A nanobody against a Blumeria DUF1993 protein

The surface this nanobody covers on its target, a DUF1993 domain-containing protein from Blumeria, is a largely hydrophobic stretch of strands, with an aspartate in the connecting loop and helices alongside. All structures and binding outcomes here were computed, and none was measured.

Target sequence: MVSLYDISVPVFIRNLEILITLLKKASAHSGVSDEALVKSKLISDMGDLAFQIHVLTDLACGMASRAGKTELKEMPRTETNLNELQDRIQATIKVLKTVKEGDFVGEEEAISFTKGDLVIPFVGKTYIQEFEIPNHYFHFVTSYNLLRKEGIDIGKKDYLGKS

Starting nanobody: QVQLVETGGGLVQAGGSLRLSCAASGNISSIIAFGWFRQAPGKQRELVAAISRSGTTVYADSVKGRFTISRDNTKGSVYLQMNSLKPEDTAVYYCAAIAWSLGGEIAAYWGRGTQVTVSS

Predicted starting complex, target first:
């Protein structure tokens, strides 16, 4: 039977590694500046590429802490170029790699999302399946689509990690 | 946008009961969770209870067994049943809603608050 750990931690690590590869391809592309890529938006009321990666990495570190019971890694949202964003993703992968399967939240174990005063009560199953995983893919695929929209030579094979 | 209106506050003697109500309007479908918070004079605002869309709840230790949070998903309403009230429960009680923003992050919305006063 597949555990909450199996469907989250190693999957997030793999997707974050894919995203680093996509950002390296973007840095090598001669047709679009780093600034244009980092500031790219799908639409004016959505966050830019930097925001997508900031939230993606904060979600991963938050999961490591709340569900993986590690110390929370907080990173200021200060990145302004692709190299800094890659460094942030690498730091996040390091955090996820510290999570031990034996420490991971149980399916019916009470867990709350907290941020400042905000509180959303969950159990482990709903936290992972209804909050963390859908949010991860929302920001991951949006990051991919922003790079693609700006003309970076990537496709679905790259998104799936097959190139 | 979400707007929240609290009702049901007032003056009650120790040992009594009150039921707080909070009606949400606007983009109700975006709401992930409701919470009740309280702030006594000279103290920081604290969580009293929260409830998710699926009905999962959490309570502050000081109110467990005495207070019950519930919600009506179809009306966009949340309730706090407060039994066995004590003078230390005296505070302004705030309804809060946590919702998805259009930009894909979480936003909080707060009511104006309702005064609960428990006399000895």
């Amino acid at each position: 039977m597949v555990s909450l750990y199996d469907i989250s931690v190693p999957v997030f690590i793999r997707n974050l590694e894919i995203l680093i590869t996509l950002l390296k391809k973007a840095s090598a592309h001669s047709g679009v500046s780093d600034e244009a890529l980092v500031k790219s938006k799908l639409i004016s009321d959505m966050g830019d590429l930097a925001f997508q990666i900031h939230v993606l990495t904060d979600l991963a570190c938050g999961m490591a802490s709340r569900a993986g019971k590690t110390e929370l890694k907080e990173m200021p949202r200060t990145e302004t170029n692709l190299n800094e964003l890659q460094d942030r993703i690498q730091a996040t992968i390091k955090v996820l790699k510290t999570v031990k399967e034996g420490d991971f939240v149980g399916e019916e174990e009470a867990i709350s999302f907290t941020k400042g005063d905000l509180v959303i009560p969950f159990v482990g199953k709903t936290y992972i399946q209804e909050f963390e995983i859908p949010n991860h893919y929302f920001h991951f695929v949006t990051s991919y689509n922003l790079l693609r929209k700006e003309g970076i030579d990537i496709g679905k094979k790259d998104y799936l990690g097959k190139s | 946008q979400v707007q929240l209106v609290e009702t049901g506050g007032g003056l009650v003697q120790a040992g009594g009961s009150l039921r707080l109500s909070c009606a949400a309007s606007g983009n109700i479908s975006s709401i992930i969770a409701f919470g009740w918070f309280r702030q006594a004079p000279g103290k920081q605002r604290e969580l009293v209870a929260a409830i998710s869309r699926s009905g999962t709840t959490v309570y502050a230790d000081s109110v467990k067994g005495r207070f019950t949070i519930s919600r009506d998903n179809t009306k966009g309403s949340v309730y706090l049943q407060m039994n066995s009230l004590k003078p230390e429960d005296t505070a302004v009680y705030y309804c809060a809603a946590i919702a998805w923003s259009l930009g894909g992050e979480i936003a909080a919305y707060w009511g104006r608050g309702t005064q609960v006063t428990v006399s000895s």

Numbering is sequential along each chain, with no antibody scheme applied. At the start, the binder's CDR1 lay against target Ile120, CDR2 against Pro121, and CDR3 across Leu118 to Ile120 and nearby phenylalanines. Framework Arg45 formed a salt bridge with target Asp117. Each step edited the incumbent, the best design up to that point.

The first step, I98L+A108W, came out far behind in the prediction. In CDR3, Ile98 had rested on the target's Leu118, Val119 and Ile120, and Ala108 on Leu118. The variant could not be placed reliably, so crowding around Leu118 is only a guess.

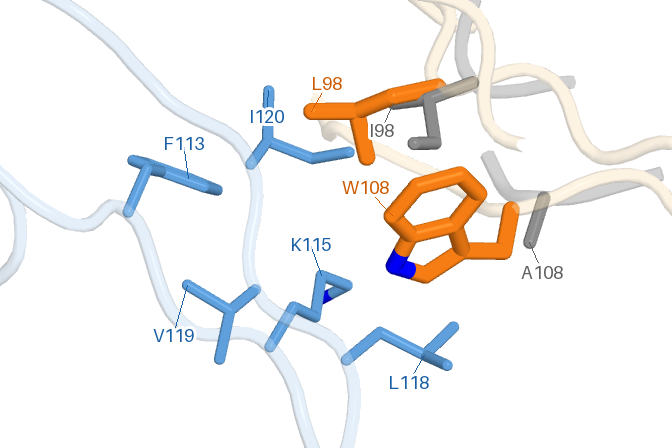
I98L+A108W beside target Leu118, Val119 and Ile120, with old side chains in gray, new ones in orange and target residues in blue. Dashes in these pictures mark polar contacts in a single prediction; the discussion ignores those that don't recur across predictions.

T57G+I98V gave a poorer predicted binder. The shorter Val98 still reached target Leu118 and Ile120 but lost Val119, while Gly57 in CDR2 gave up a marginal contact with Pro121. Thinner hydrophobic packing may account for the loss.

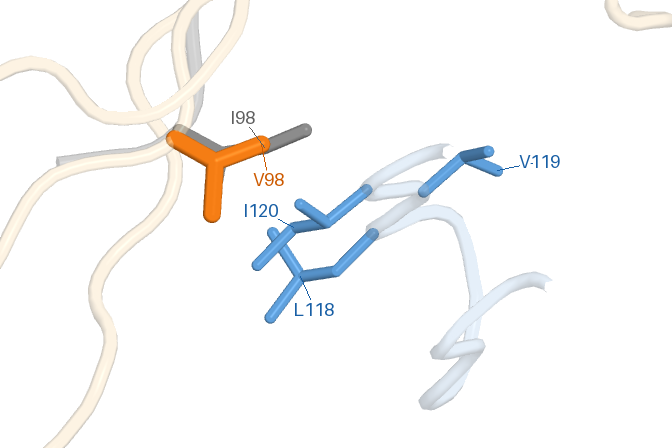
I98V with target Leu118, Val119 and Ile120.

A33K+G104R was much less likely to bind, by the model, and yielded no trustworthy pose. Ala33 in CDR1 had sat against target Ile120, an awkward neighbor for a long, charged lysine. Gly104 in CDR3 had only grazed His139, but either edit could have been responsible.

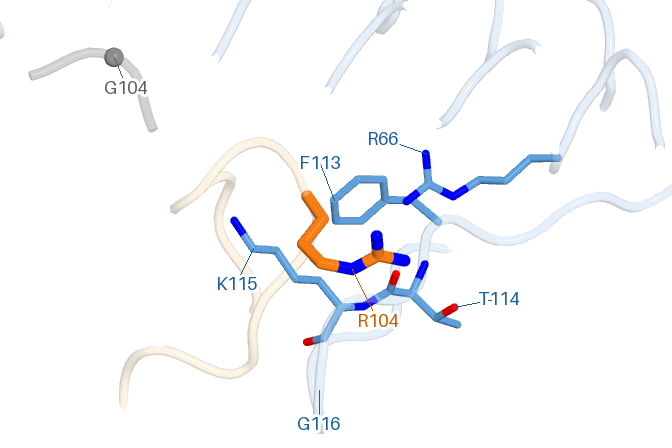
G104R, with the variant laid onto the earlier design's pose, near target Arg66 and Phe113 through Gly116.

G55D+E105R was predicted to improve binding and became the incumbent. Position 55 in CDR2 made no lasting target contact before or after. In CDR3, Arg105 lay against target Phe51 as the glutamate had, but without its salt bridges to Arg77 and Lys115. Arginine can suit an aromatic neighbor, yet these contacts do not explain the gain.

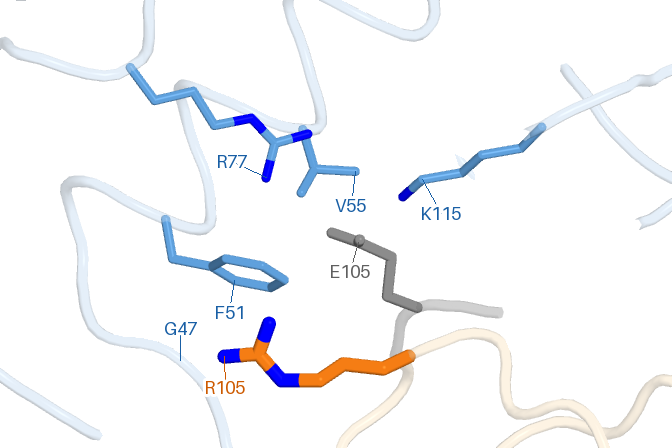
E105R among target Phe51, Arg77 and Lys115.

With S52G+I98G, the design fell behind in the prediction. Gly52 in CDR2 kept only a trace of the serine's contact with target Pro121. Gly98 hardly reached Leu118 and lost Val119 and Ile120, and binder Ala108 also came off Leu118. Removing both side chains presumably left the strand poorly covered.

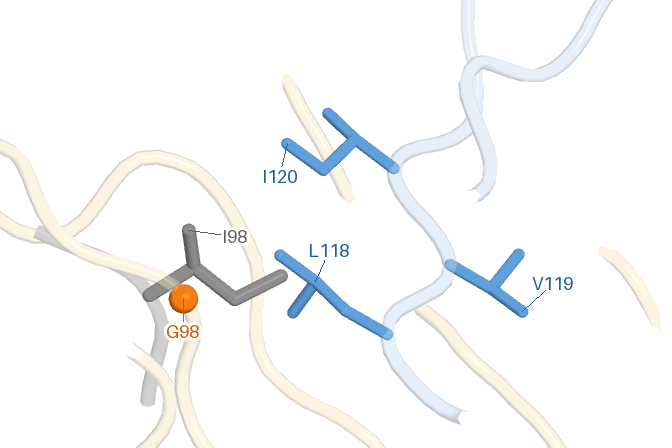
I98G opposite target Leu118, Val119 and Ile120.

I32L+T57M was predicted to impair binding. Leu32 in CDR1 met target Ile120 just as the isoleucine had, and Met57, like the threonine, merely brushed Pro121. The contacts offer no explanation.

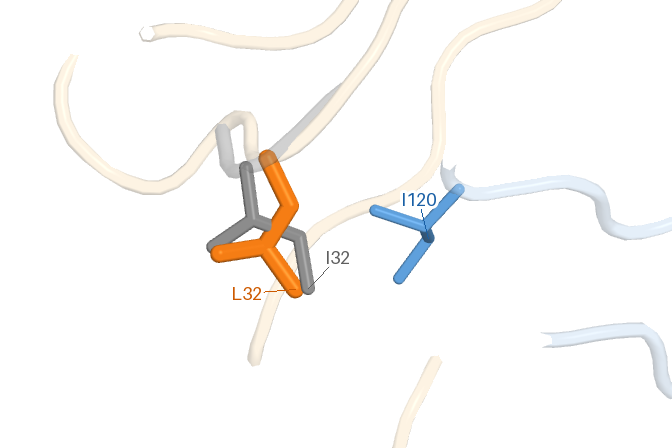
I32L next to target Ile120.

The next step, I98R+R105F, also produced a poorer predicted binder. Arg98 hydrogen-bonded to the backbone of target Asp117 and kept Leu118, but lost Val119 and Ile120, while Phe105 stayed on Phe51. Elsewhere in the binder, Ile106 traded target Phe113 for Leu118, Ala50 left Val119, and Ala108 left Leu118. The new hydrogen bond probably could not repay the lost packing.

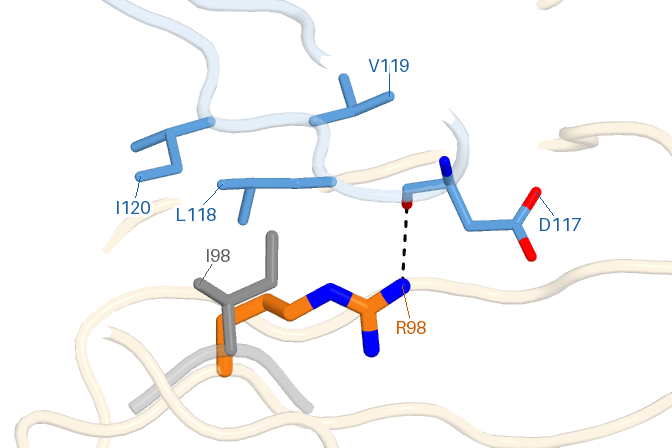
I98R with target Asp117 through Ile120.

A33Y+A50R came out far behind in the prediction, with no dependable pose. Binder Ala33 had lain against target Ile120, and Ala50 in CDR2 against Val119 and Pro121. Small residues already reaching the strand may leave little room for large ones, which would also fit the earlier Lys33 variant.

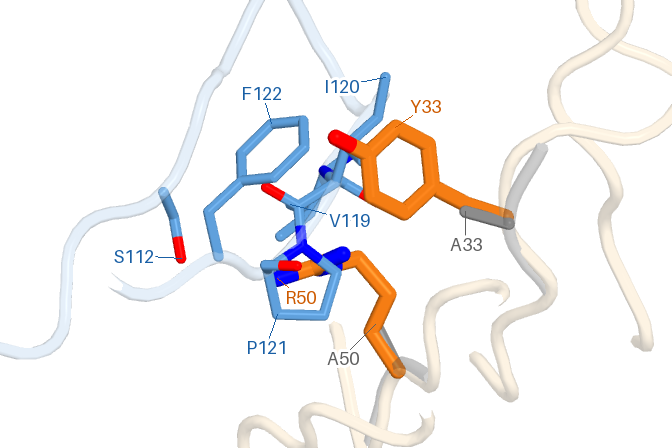
A33Y+A50R, with the variant laid onto the earlier design's pose, beside target Val119 through Phe122.

By the model, I32L+R105I was less likely to bind. Leu32 again held target Ile120, and Ile105 retained Phe51, so no lost contact accounts for it. Since I32L had appeared in another losing pair, the blame cannot simply go to removing the arginine.

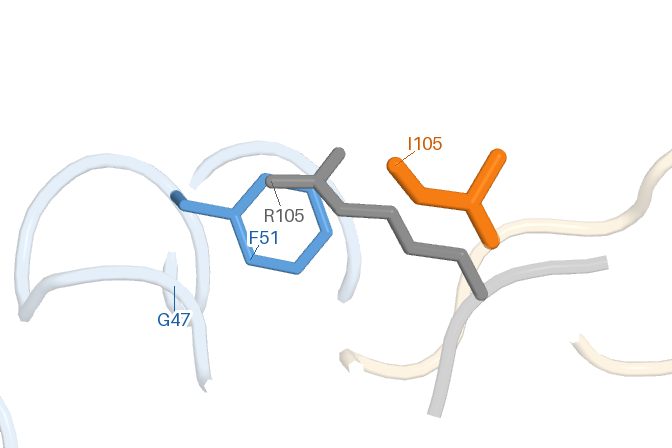
R105I near target Gly47 and Phe51.

S54R+A108Q was a better predicted binder, and both edits were carried forward. Ser54 in CDR2 had only skimmed target Thr126 and Glu130, whereas Arg54 formed a salt bridge with Glu130. Gln108 replaced the alanine's packing against Leu118 with hydrogen bonds to the backbone of Asp117 and Leu118. Binder Ile106 shifted from target Phe113 to Leu118, and Ala50 lost Val119. Either new polar interaction could have helped, and here Ile98 remained in place.

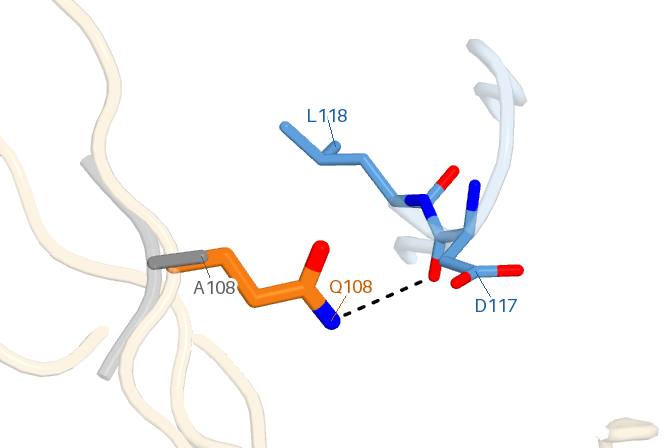
A108Q alongside target Asp117 and Leu118.

I51Y+T56I, both in CDR2, left predicted binding about level and was not kept. Tyr51 was as marginal to target Pro121 as the isoleucine had been. Ile56 added Thr126 to the threonine's contacts with Pro121 and Phe122. Binder Ser52 gained a hydrogen bond to the Pro121 backbone, and Arg53 a salt bridge with Glu130, yet the extra contacts brought no clear advantage.

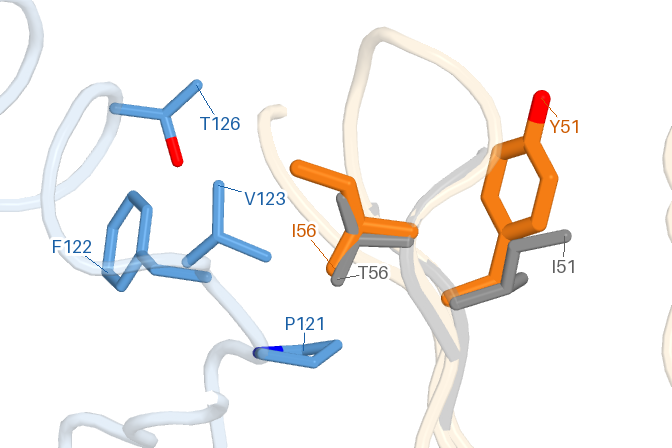
I51Y+T56I with target Pro121, Phe122, Val123 and Thr126.

T57N+R105G impaired predicted binding. Asn57 stayed at the fringe of target Pro121, while Gly105 lost the arginine's contact with Phe51. Uncovering that ring is a plausible cost, though the edit at 57 may have contributed.

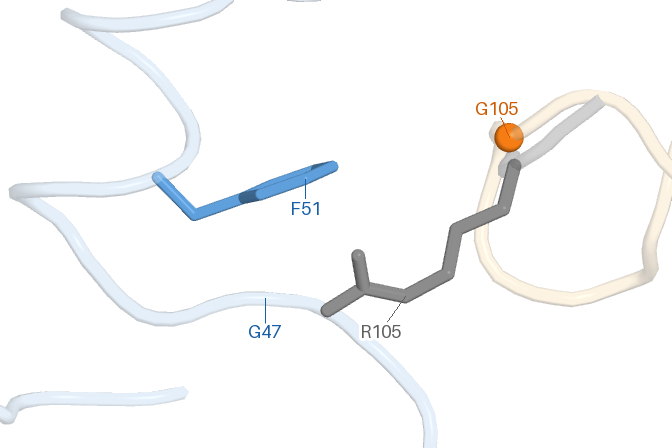
R105G beside target Gly47 and Phe51.

I51L+T56V made little difference in the prediction, and the incumbent stood. Leu51 still scarcely met target Pro121, and Val56 covered Pro121 and Phe122 as the similarly shaped threonine had. The hydroxyl at 56 therefore seemed dispensable.

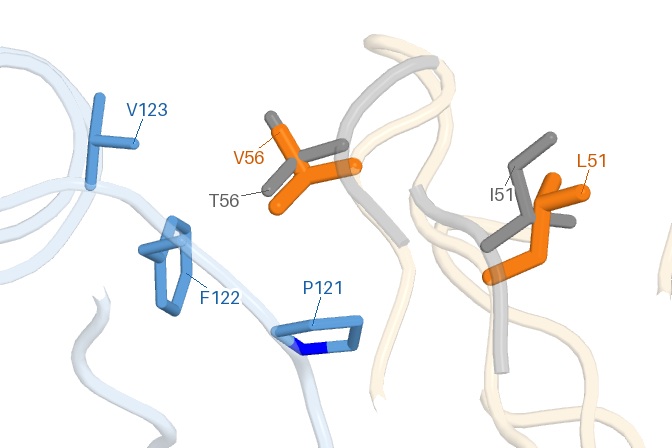
I51L+T56V near target Pro121, Phe122 and Val123.

T57V+G103I came out behind in the prediction. Val57 remained peripheral to target Pro121, and Ile103 in CDR3 pressed against Asp45 and Met46, which the glycine had only grazed. A hydrophobe beside a carboxylate, or a stiffer loop, might be unfavorable, but every variant altered at 57 had also lost ground.

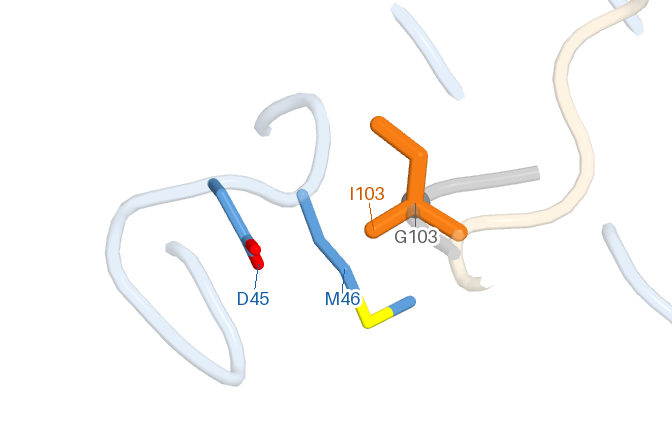
G103I against target Asp45 and Met46.

I106L+A107V, both in CDR3, was more likely to bind, by the model, and took over as the incumbent. Where Ile106 had rested on target Leu118, Leu106 reached Phe113, Leu118, Ile120 and Phe131. Position 107 had no stable target contact either way, and binder Gln108 lost its hydrogen bond to Leu118 while keeping the one to Asp117. Leucine, branching farther from the backbone, probably fitted this hydrophobic cluster better, although Val107 could have acted indirectly.

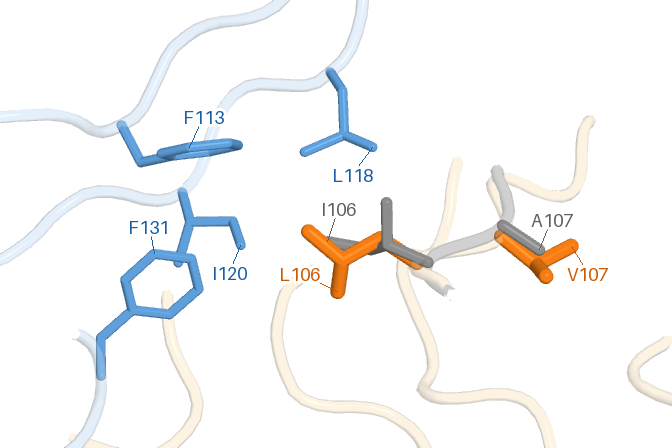
I106L+A107V with target Phe113, Leu118, Ile120 and Phe131.

That design was the best of the run. Carrying S54R+G55D+E105R+I106L+A107V+A108Q, it was a far better predicted binder than the start, with a confidently modelled interface.

Final nanobody: QVQLVETGGGLVQAGGSLRLSCAASGNISSIIAFGWFRQAPGKQRELVAAISRRDTTVYADSVKGRFTISRDNTKGSVYLQMNSLKPEDTAVYYCAAIAWSLGGRLVQYWGRGTQVTVSS

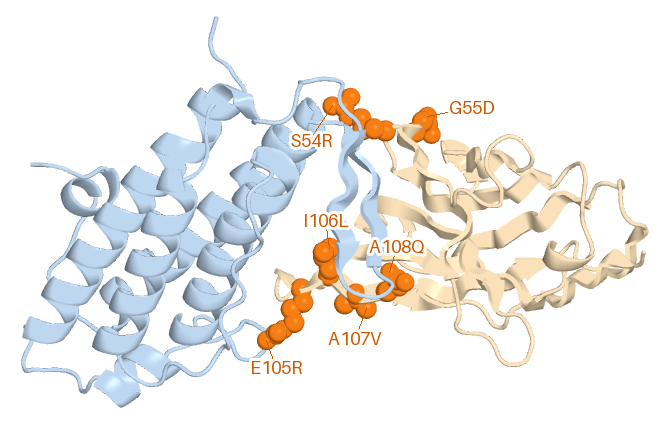
The final complex, with the target in pale blue, the binder in pale orange and side chains that differ from the start as orange spheres.

For this target, the predictions favor close hydrophobic cover of the strand from Leu118 to Phe122. In the binder, that means isoleucine at 98, leucine at 106 reaching toward target Phe113 and Phe131, isoleucine at 32, and alanines at 33 and 50. Position 56 accepts threonine, valine or isoleucine. The binder's Trp100, against target Phe131 and Asn135, and its framework Phe37, Arg45, Leu47 and Trp110, around Asp117 and Val119, also carry the interface but were never varied.

Around that core, the predictions favor binder Arg54 facing target Glu130, Gln108 bonding to the backbone at Asp117, and Arg105 against Phe51. They argue against bulk at 33 and 50, any tested replacement of Ile98 or Thr57, and glycine in place of a side chain that covers the target. Because the edits all came in pairs, each of these preferences remains an inference.